Designing a minibinder against GcrA

The target is the GcrA cell cycle regulator from Aureimonas, possibly a single domain of it.

Target sequence: MDRRFSPTWTEEEKTKLRDMLRVGRTVRDAAEALGRPVTGVQTMASRLGVASWDSILAPTRERMRDLAAEGWASSRIARRLQVPVEAVDFYTGRIPS

Starting binder: SEEERRERRREIFELALKYAEEMEKKVKNPELKRELRRFAESIREAMKNGDDPSDLLREYFELRRKVRKAQ

The two are predicted to dock like this:
Amino acid sequence: MDRRFSPTWTEEEKTKLRDMLRVGRTVRDAAEALGRPVTGVQTMASRLGVASWDSILAPTRERMRDLAAEGWASSRIARRLQVPVEAVDFYTGRIPS
Amino acid sequence: SEEERRERRREIFELALKYAEEMEKKVKNPELKRELRRFAESIREAMKNGDDPSDLLREYFELRRKVRKAQ
Repeated sequence: MDRRFSPTWTEEEKTKLRDMLRVGRTVRDAAEALGRPVTGVQTMASRLGVASWDSILAPTRERMRDLAAEGWASSRIARRLQVPVEAVDFYTGRIPS
Repeated sequence: SEEERRERRREIFELALKYAEEMEKKVKNPELKRELRRFAESIREAMKNGDDPSDLLREYFELRRKVRKAQ
């Protein structure tokens, strides 16, 4: 039996991945912590709808600030830009509500 | 790119430091004030040493949770 392919993800693993990525851990750090290939973690993050902070480039961070200046709530910005709300709060200097 | 990584690292340190300094002034709980002051000091040290901000973000969110509970 070929064991190099990852088995079905448990709910515990999915929760750990989501939590790690939401607070800015990299996909590589998460893969190491979970004992899974980086590509598998990237695929699961996409399926869970959790953007890695690594993927939030300078133009997106600038757009976060622009939308915040226009008065958008952080959750609305996060939904529009497909990024974690924690990242929006962090990069715009907002205190979480 | 390496330039983007370096810019992102600097931005993370600067924003976390700004948060720690601003919230230290706002919180009333003296133990939490002390935690925020120590966090700000650790950020300044990491910036001087060129450290990776990975553990800093975990501590940042833990402190945000404590500040929120204190309000």

All structures and binding effects here come from computation rather than measurement.

How is binding affected by giving the starting binder aspartate in place of Glu11, serine in place of Ala16 and tyrosine in place of Leu57?

Prediction: Very negatively. In the starting design, our first reference, Glu11 forms salt bridges with target Arg61 and Arg65, Ala16 rests on target Phe90, and Leu57 lies against target Gly24, Trp53 and Phe90. The mutant has no reliable pose, so its contacts are unknown. Shortening the acid and adding hydroxyls beside aromatic rings could both hurt.

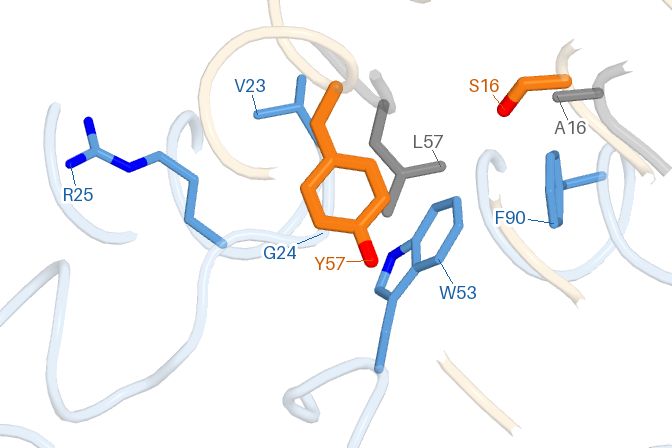
Tyrosine in place of Leu57 and serine in place of Ala16 near target Trp53 and Phe90, with old side chains gray, new ones orange and target residues blue. Throughout, dashed lines are the polar contacts of just the one model drawn; some don't hold up in repeat predictions, and the text doesn't count them.

Could you say whether aspartate in place of both Glu4 and Leu57, with histidine in place of Tyr60, favours binding?

Prediction: No, it is unfavourable. In the reference's first helix, Glu4 touches the target's Leu57 and hydrogen-bonds to the backbone of target Ala58. In the third, Tyr60 joins the binder's Leu57 on target Phe90. The mutant cannot be placed confidently; plausibly, charged and polar groups suit this greasy patch poorly.

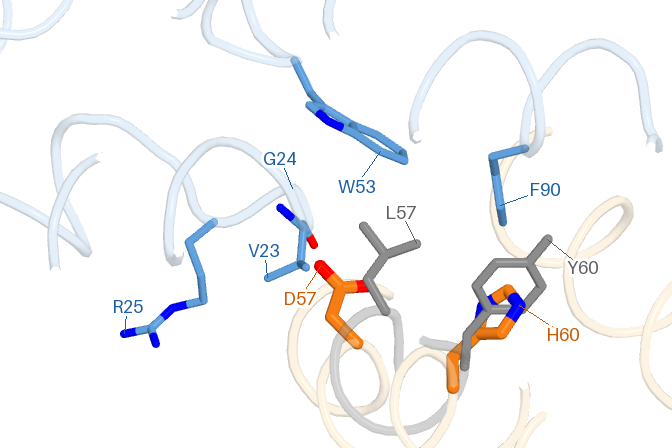
Aspartate in place of Leu57 and histidine in place of Tyr60, overlaid on the reference pose near target Trp53 and Phe90.

Consider aspartate in place of both Glu4 and Glu11, with tyrosine in place of Phe61. Worth it?

Prediction: Probably not; binding is expected to fall sharply. The binder's Phe61 normally nestles against target Val23, Trp53 and Glu86. No dependable pose emerges to show the new contacts. A shorter acid at position 11 may struggle to reach the target's arginines, though no replacement is tested alone.

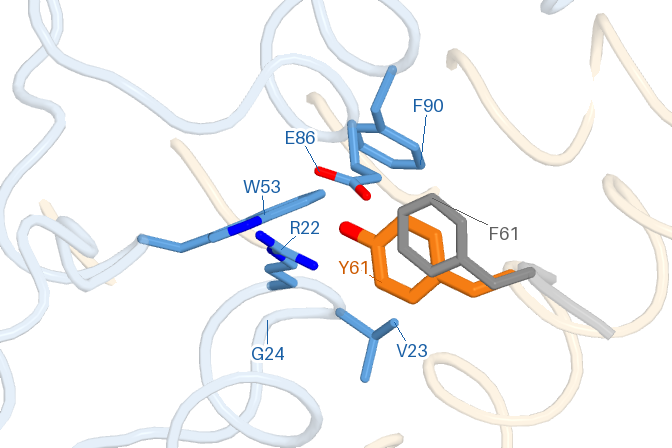
Tyrosine in place of Phe61, overlaid on the reference pose near target Val23, Trp53 and Glu86.

Quick check on leucine in place of Glu4, alanine in place of Glu11 and valine in place of Ile12: gain, loss or wash?

Prediction: A large loss. Alanine cannot form Glu11's salt bridges, and valine offers less surface than Ile12, which sits against target Phe90 and Tyr91. Either could weaken the first helix's hold, but the mutant's placement is too uncertain to tell.

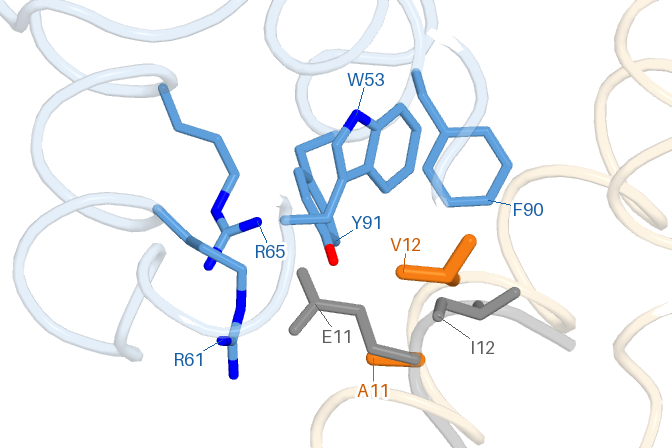
Alanine in place of Glu11 and valine in place of Ile12, overlaid on the reference pose near target Arg61, Arg65, Phe90 and Tyr91.

What happens to binding with methionine in place of Arg8 and asparagine in place of Tyr19?

Prediction: It improves greatly. Arg8's salt bridge to target Asp54 gives way to light methionine contacts with target Trp53, Ile56, Arg61 and Tyr91. Tyr19 has no lasting contact, whereas Asn19 hydrogen-bonds to the backbone of target Phe90 and touches target Ile95. Binder Met23, Lys26 and Arg64 also gain packing on target Pro96, Ile95 and Asp89, respectively. The compact amide may let the helix settle closer, although the credit cannot be divided. Both replacements carry forward as the new reference.

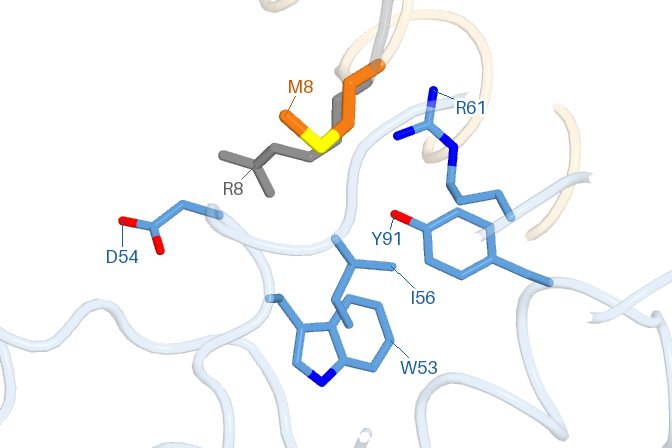
Methionine in place of Arg8 near target Trp53, Asp54, Ile56, Arg61 and Tyr91.

Would tyrosine in place of both Phe61 and Arg64 be a favourable change?

Prediction: No, unfavourable. Arg64 forms a salt bridge with target Asp89 and a hydrogen bond to the backbone of target Arg94. Tyr64 still packs there and hydrogen-bonds to Asp89, but lacks the charge pairing and backbone bond, a likely cost. The pose shifts, with Tyr61 losing target Val23 and binder Ile12 losing target Tyr91.

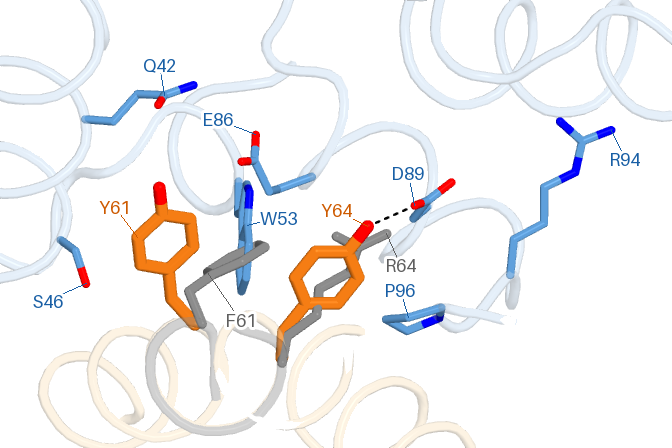
Tyrosine in place of Phe61 and Arg64 near target Trp53, Glu86, Asp89 and Pro96, with the old binder overlaid on the new pose.

Is it worth putting histidine in place of Phe61 and tryptophan in place of Val67?

Prediction: Probably not; a steep drop in binding is expected. Val67, late in the third helix, touches target Pro96. Tryptophan might crowd that spot, while histidine offers a smaller, more polar ring at position 61. Without a trustworthy pose, both explanations remain guesses.

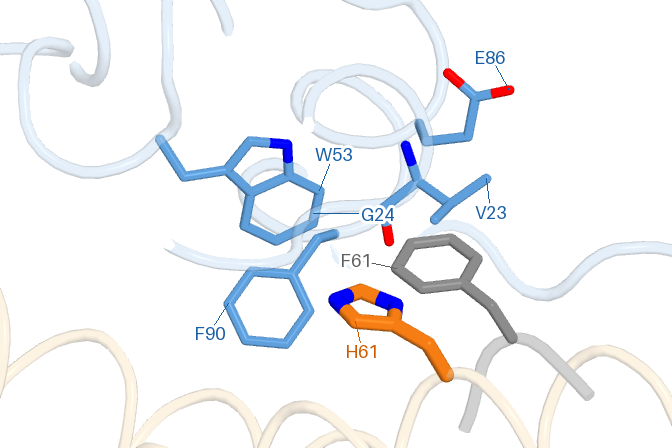
Histidine in place of Phe61 near target Val23, Trp53 and Glu86.

Gain, loss or wash: phenylalanine in place of Tyr60, with tyrosine in place of both Phe61 and Arg68?

Prediction: A heavy loss. In the reference, Tyr60 leans on target Phe90 and Arg68 on target Pro96. The replacements at 60 and 61 merely remove and add a hydroxyl, while that at 68 trades a flexible, charged chain for a ring. The mutant's pose is unresolved, and the old contacts do not explain the drop.

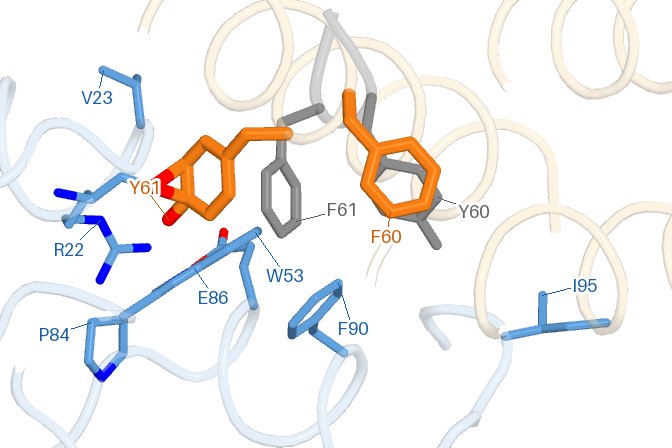
Phenylalanine in place of Tyr60 and tyrosine in place of Phe61 near target Trp53, Glu86 and Phe90.

How does binding respond to histidine in place of Leu57, asparagine in place of Arg68 and glutamate in place of Gln71?

Prediction: Very negatively. His57 touches target Gly24 and hydrogen-bonds to its backbone, but gives up leucine's packing on target Trp53 and Phe90. Asn68 keeps target Pro96, while Glu71 loses the terminal glutamine's packing and backbone bond with target Ser97. The new hydrogen bond seems poor compensation for these losses.

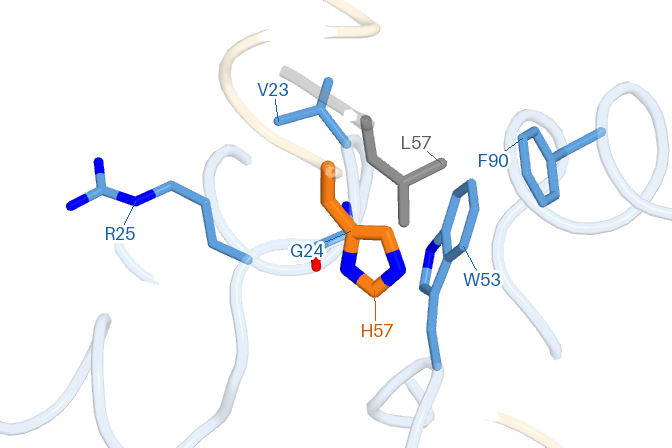
Histidine in place of Leu57 near target Gly24, Trp53 and Phe90.

Could you say whether tryptophan in place of both Met23 and Arg64, with phenylalanine in place of Leu57, is favourable?

Prediction: No, strongly unfavourable. Binder Met23 lies on target Ile95 and Pro96, and Arg64 meets Pro96 too. The mutant finds no convincing pose. Rigid rings may fit badly where aliphatic chains sit, and tryptophan cannot supply arginine's charge.

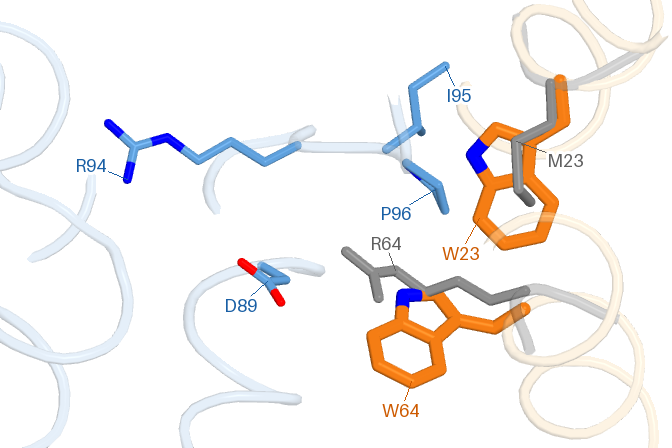
Tryptophan in place of Met23 and Arg64, overlaid on the reference pose near target Asp89, Ile95 and Pro96.

Suppose the binder has tryptophan in place of Glu11 and tyrosine in place of Phe61. Worth it?

Prediction: Probably not; binding should fall a long way. Glu11 lies against target Tyr91 while pairing with target Arg61 and Arg65. Tryptophan can stack against arginine but cannot balance its charge, which may be why no clear pose is found.

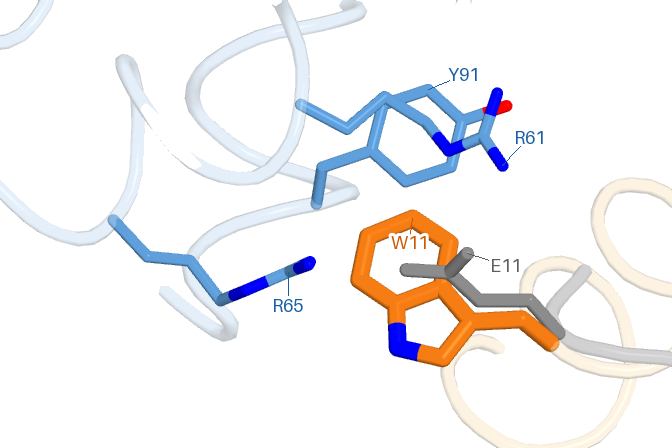
Tryptophan in place of Glu11, overlaid on the reference pose near target Arg61, Arg65 and Tyr91.

Quick check on arginine in place of Lys26 and tyrosine in place of Arg64: gain, loss or wash?

Prediction: Loss. Lys26 touches target Ile95 and Ser97 and hydrogen-bonds to the backbone of target Pro96; Arg26 retains only Ile95. Tyr64 again trades the salt bridge with target Asp89 for a hydrogen bond, and binder Gln71 loses its bond to Ser97. Together these suggest a looser hold on the target's tail.

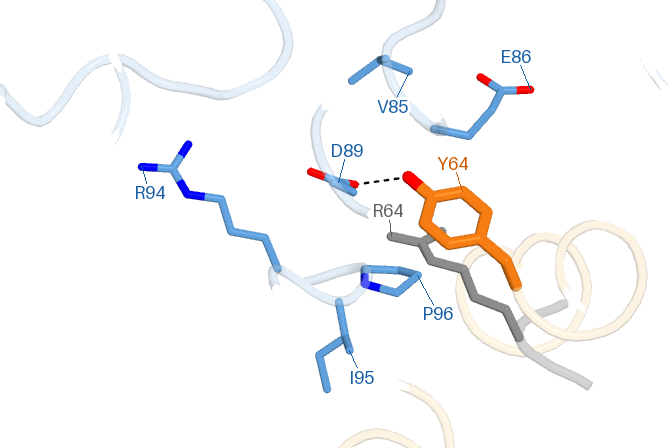
Tyrosine in place of Arg64 near target Glu86, Asp89, Arg94 and Pro96.

How is binding affected by leucine in place of Phe61, methionine in place of Arg64 and asparagine in place of Arg68?

Prediction: Negatively, and by a lot. The third helix loses its ring beside target Glu86 and its positive charges near target Asp89 and Pro96. Methionine mimics arginine's greasy stem but not its charged tip, which probably matters, though the modelled pose is too doubtful to confirm it.

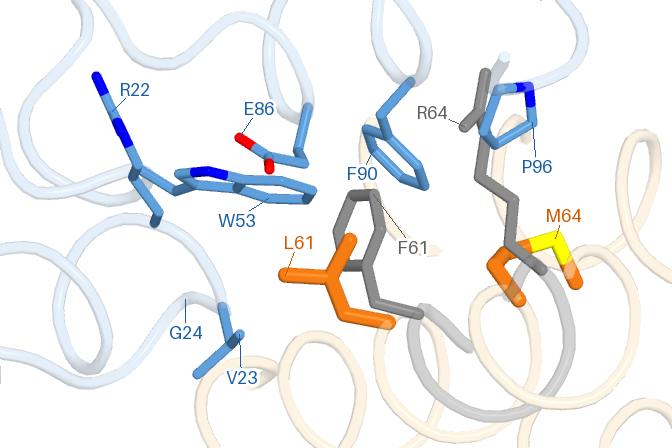
Leucine in place of Phe61 and methionine in place of Arg64 near target Trp53, Glu86 and Pro96.

Is histidine in place of Phe61, together with tryptophan in place of Arg64, a favourable change?

Prediction: No, highly unfavourable. His61 keeps target Val23 and Glu86 but loses target Trp53. Trp64 touches only target Pro96, with none of arginine's polar bonds. Binder Asn19, Met23 and Gln71 also lose contacts along the target's tail, suggesting that the disturbance spreads beyond the replaced residues.

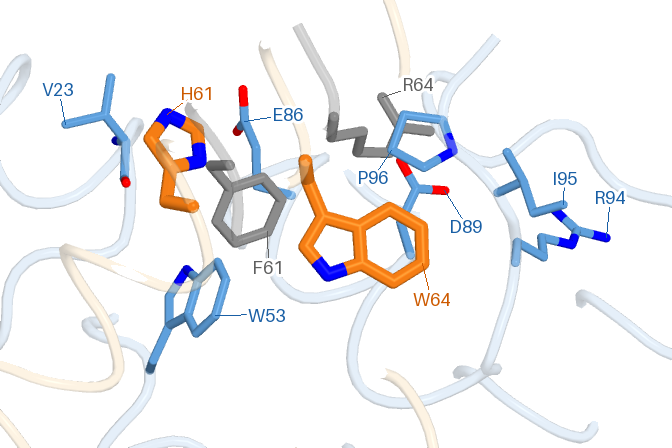
Histidine in place of Phe61 and tryptophan in place of Arg64 near target Val23, Glu86, Asp89 and Pro96.

What about serine in place of Glu11 and lysine in place of Tyr60? Worth it?

Prediction: Probably not; much weaker binding is expected. Serine is short and uncharged, a poor partner for target Arg61 and Arg65, and lysine replaces the ring against target Phe90 with a charged chain. Either could explain why the mutant has no credible pose.

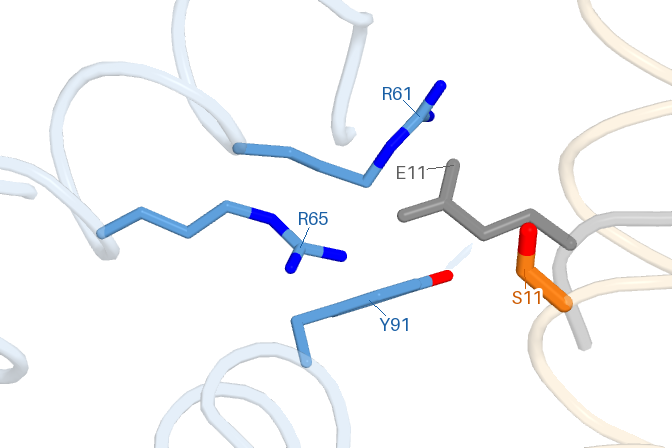
Serine in place of Glu11 near target Arg61, Arg65 and Tyr91.

Gain, loss or wash: lysine in place of Glu11, tyrosine in place of Leu57 and histidine in place of Arg64?

Prediction: A large loss. Lys11 makes no stable contact, plausibly repelled by the target's arginines. Tyr57 keeps target Trp53 and Phe90 and adds target Asp54, while His64 hydrogen-bonds to target Asp89 without a salt bridge. The pose moves, and binder Ile12 and Asn19 lose packing. The forfeited charge pairs probably outweigh the added contacts.

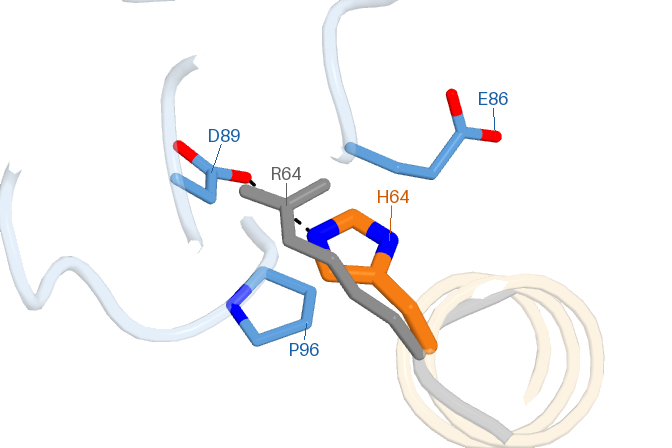
Histidine in place of Arg64 near target Glu86, Asp89 and Pro96, with the old binder overlaid on the new pose.

What do serine in place of Asn19 and tryptophan in place of Arg64 do to binding?

Prediction: They weaken it. Ser19 only grazes target Ile95 and lacks asparagine's bond to the backbone of target Phe90, perhaps because it is too short. Trp64 covers target Glu86, Asp89 and Pro96 but makes neither of arginine's polar bonds. Packing alone appears to be an inadequate substitute.

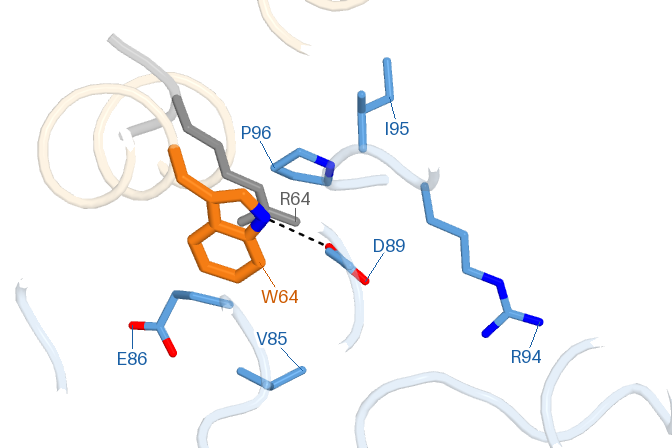
Tryptophan in place of Arg64 near target Glu86, Asp89, Arg94 and Pro96.

Would you call glutamate in place of Leu15, with asparagine in place of Glu22, favourable?

Prediction: No, very unfavourable. Glu15 retains leucine's contacts with target Phe90 and Tyr91 and adds a salt bridge to target Arg65. Asn22 loses only a faint touch on target Ile95. However, binder Ile12 leaves Tyr91 and binder Gln71 leaves target Ser97. Burying a carboxylate against aromatic rings may cost more than the salt bridge returns.

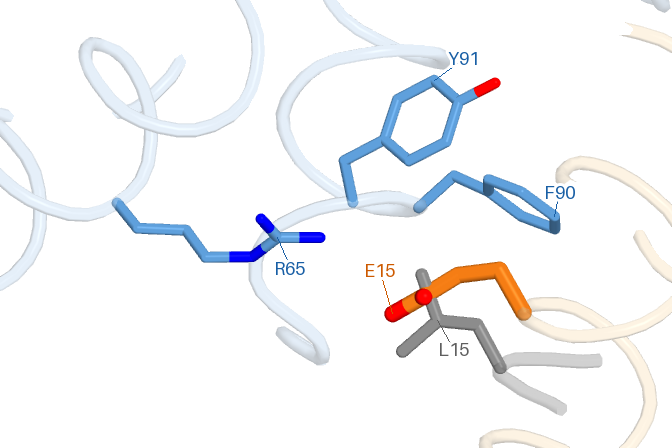
Glutamate in place of Leu15 near target Arg65, Phe90 and Tyr91.

Consider proline in place of Arg58, tyrosine in place of Phe61 and glutamine in place of the binder's Arg65. Worth it?

Prediction: Probably, yes; a gain in binding is expected. Arg58 merely brushes target Val23, whereas Pro58 packs against both Val23 and target Arg25. Tyr61 keeps target Val23 and Glu86 but loses target Trp53, and position 65 makes no persistent contact before or after. Proline's compact ring may fit better, and shedding arginine may ease repulsion from Arg25, but no replacement is isolated. Tyr61's presence here suggests it need not be to blame for the earlier losses. All three carry forward.

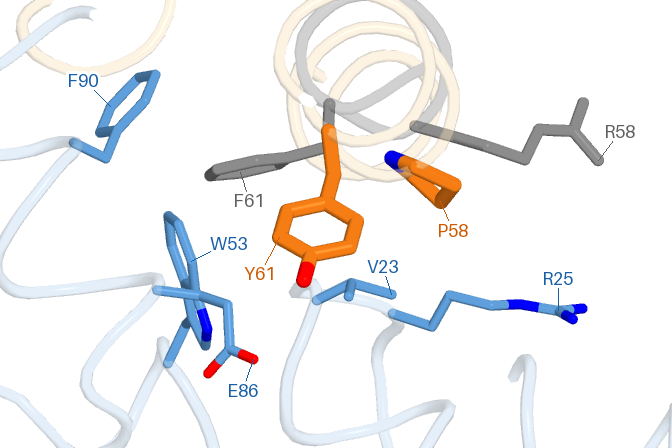
Proline in place of Arg58 and tyrosine in place of Phe61 near target Val23, Arg25, Trp53 and Glu86.

This mutant is the best design overall. It carries Met8, Asn19, Pro58, Tyr61 and Gln65, has a confidently modelled interface, and is predicted to bind far better than the starting design.

Final binder: SEEERREMRREIFELALKNAEEMEKKVKNPELKRELRRFAESIREAMKNGDDPSDLLPEYYELRQKVRKAQ

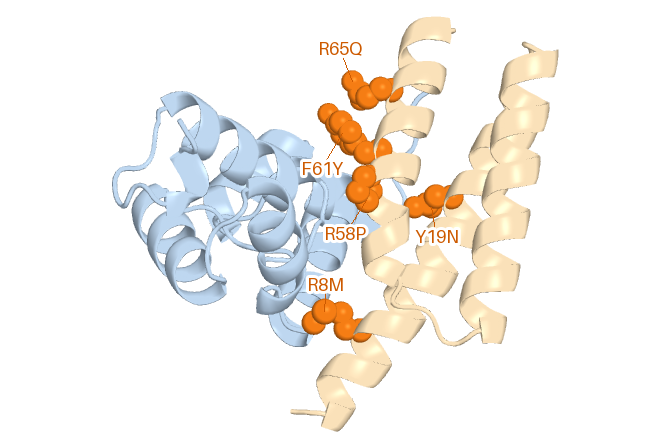
The final complex, with the target pale blue, the binder pale orange and side chains that differ from the start as orange spheres.

What does this target want from a binder? The predictions favour a hydrophobic centre, with binder Ile12, Leu15, Ala16, Leu57 and Tyr60 gathered around target Phe90 and neighbouring Tyr91 or Trp53. They also favour charge pairs on either side: glutamate at 11 for target Arg61 and Arg65, and arginine at 64 for target Asp89. Every mutant altering position 11, 57 or 64 fares worse, though always with other replacements present.

At the edges, they favour methionine at 8, asparagine at 19 to reach the backbone of target Phe90, and proline at 58 with phenylalanine's close relative tyrosine at 61 against target Val23. Binder Met23, Lys26, Val67, Arg68 and Gln71 hold the target's tail from Ile95 to Ser97. The predictions argue against putting charges into the hydrophobic centre, exchanging Leu57 or Arg64 for a ring, and shortening, neutralising or reversing the acid at 11.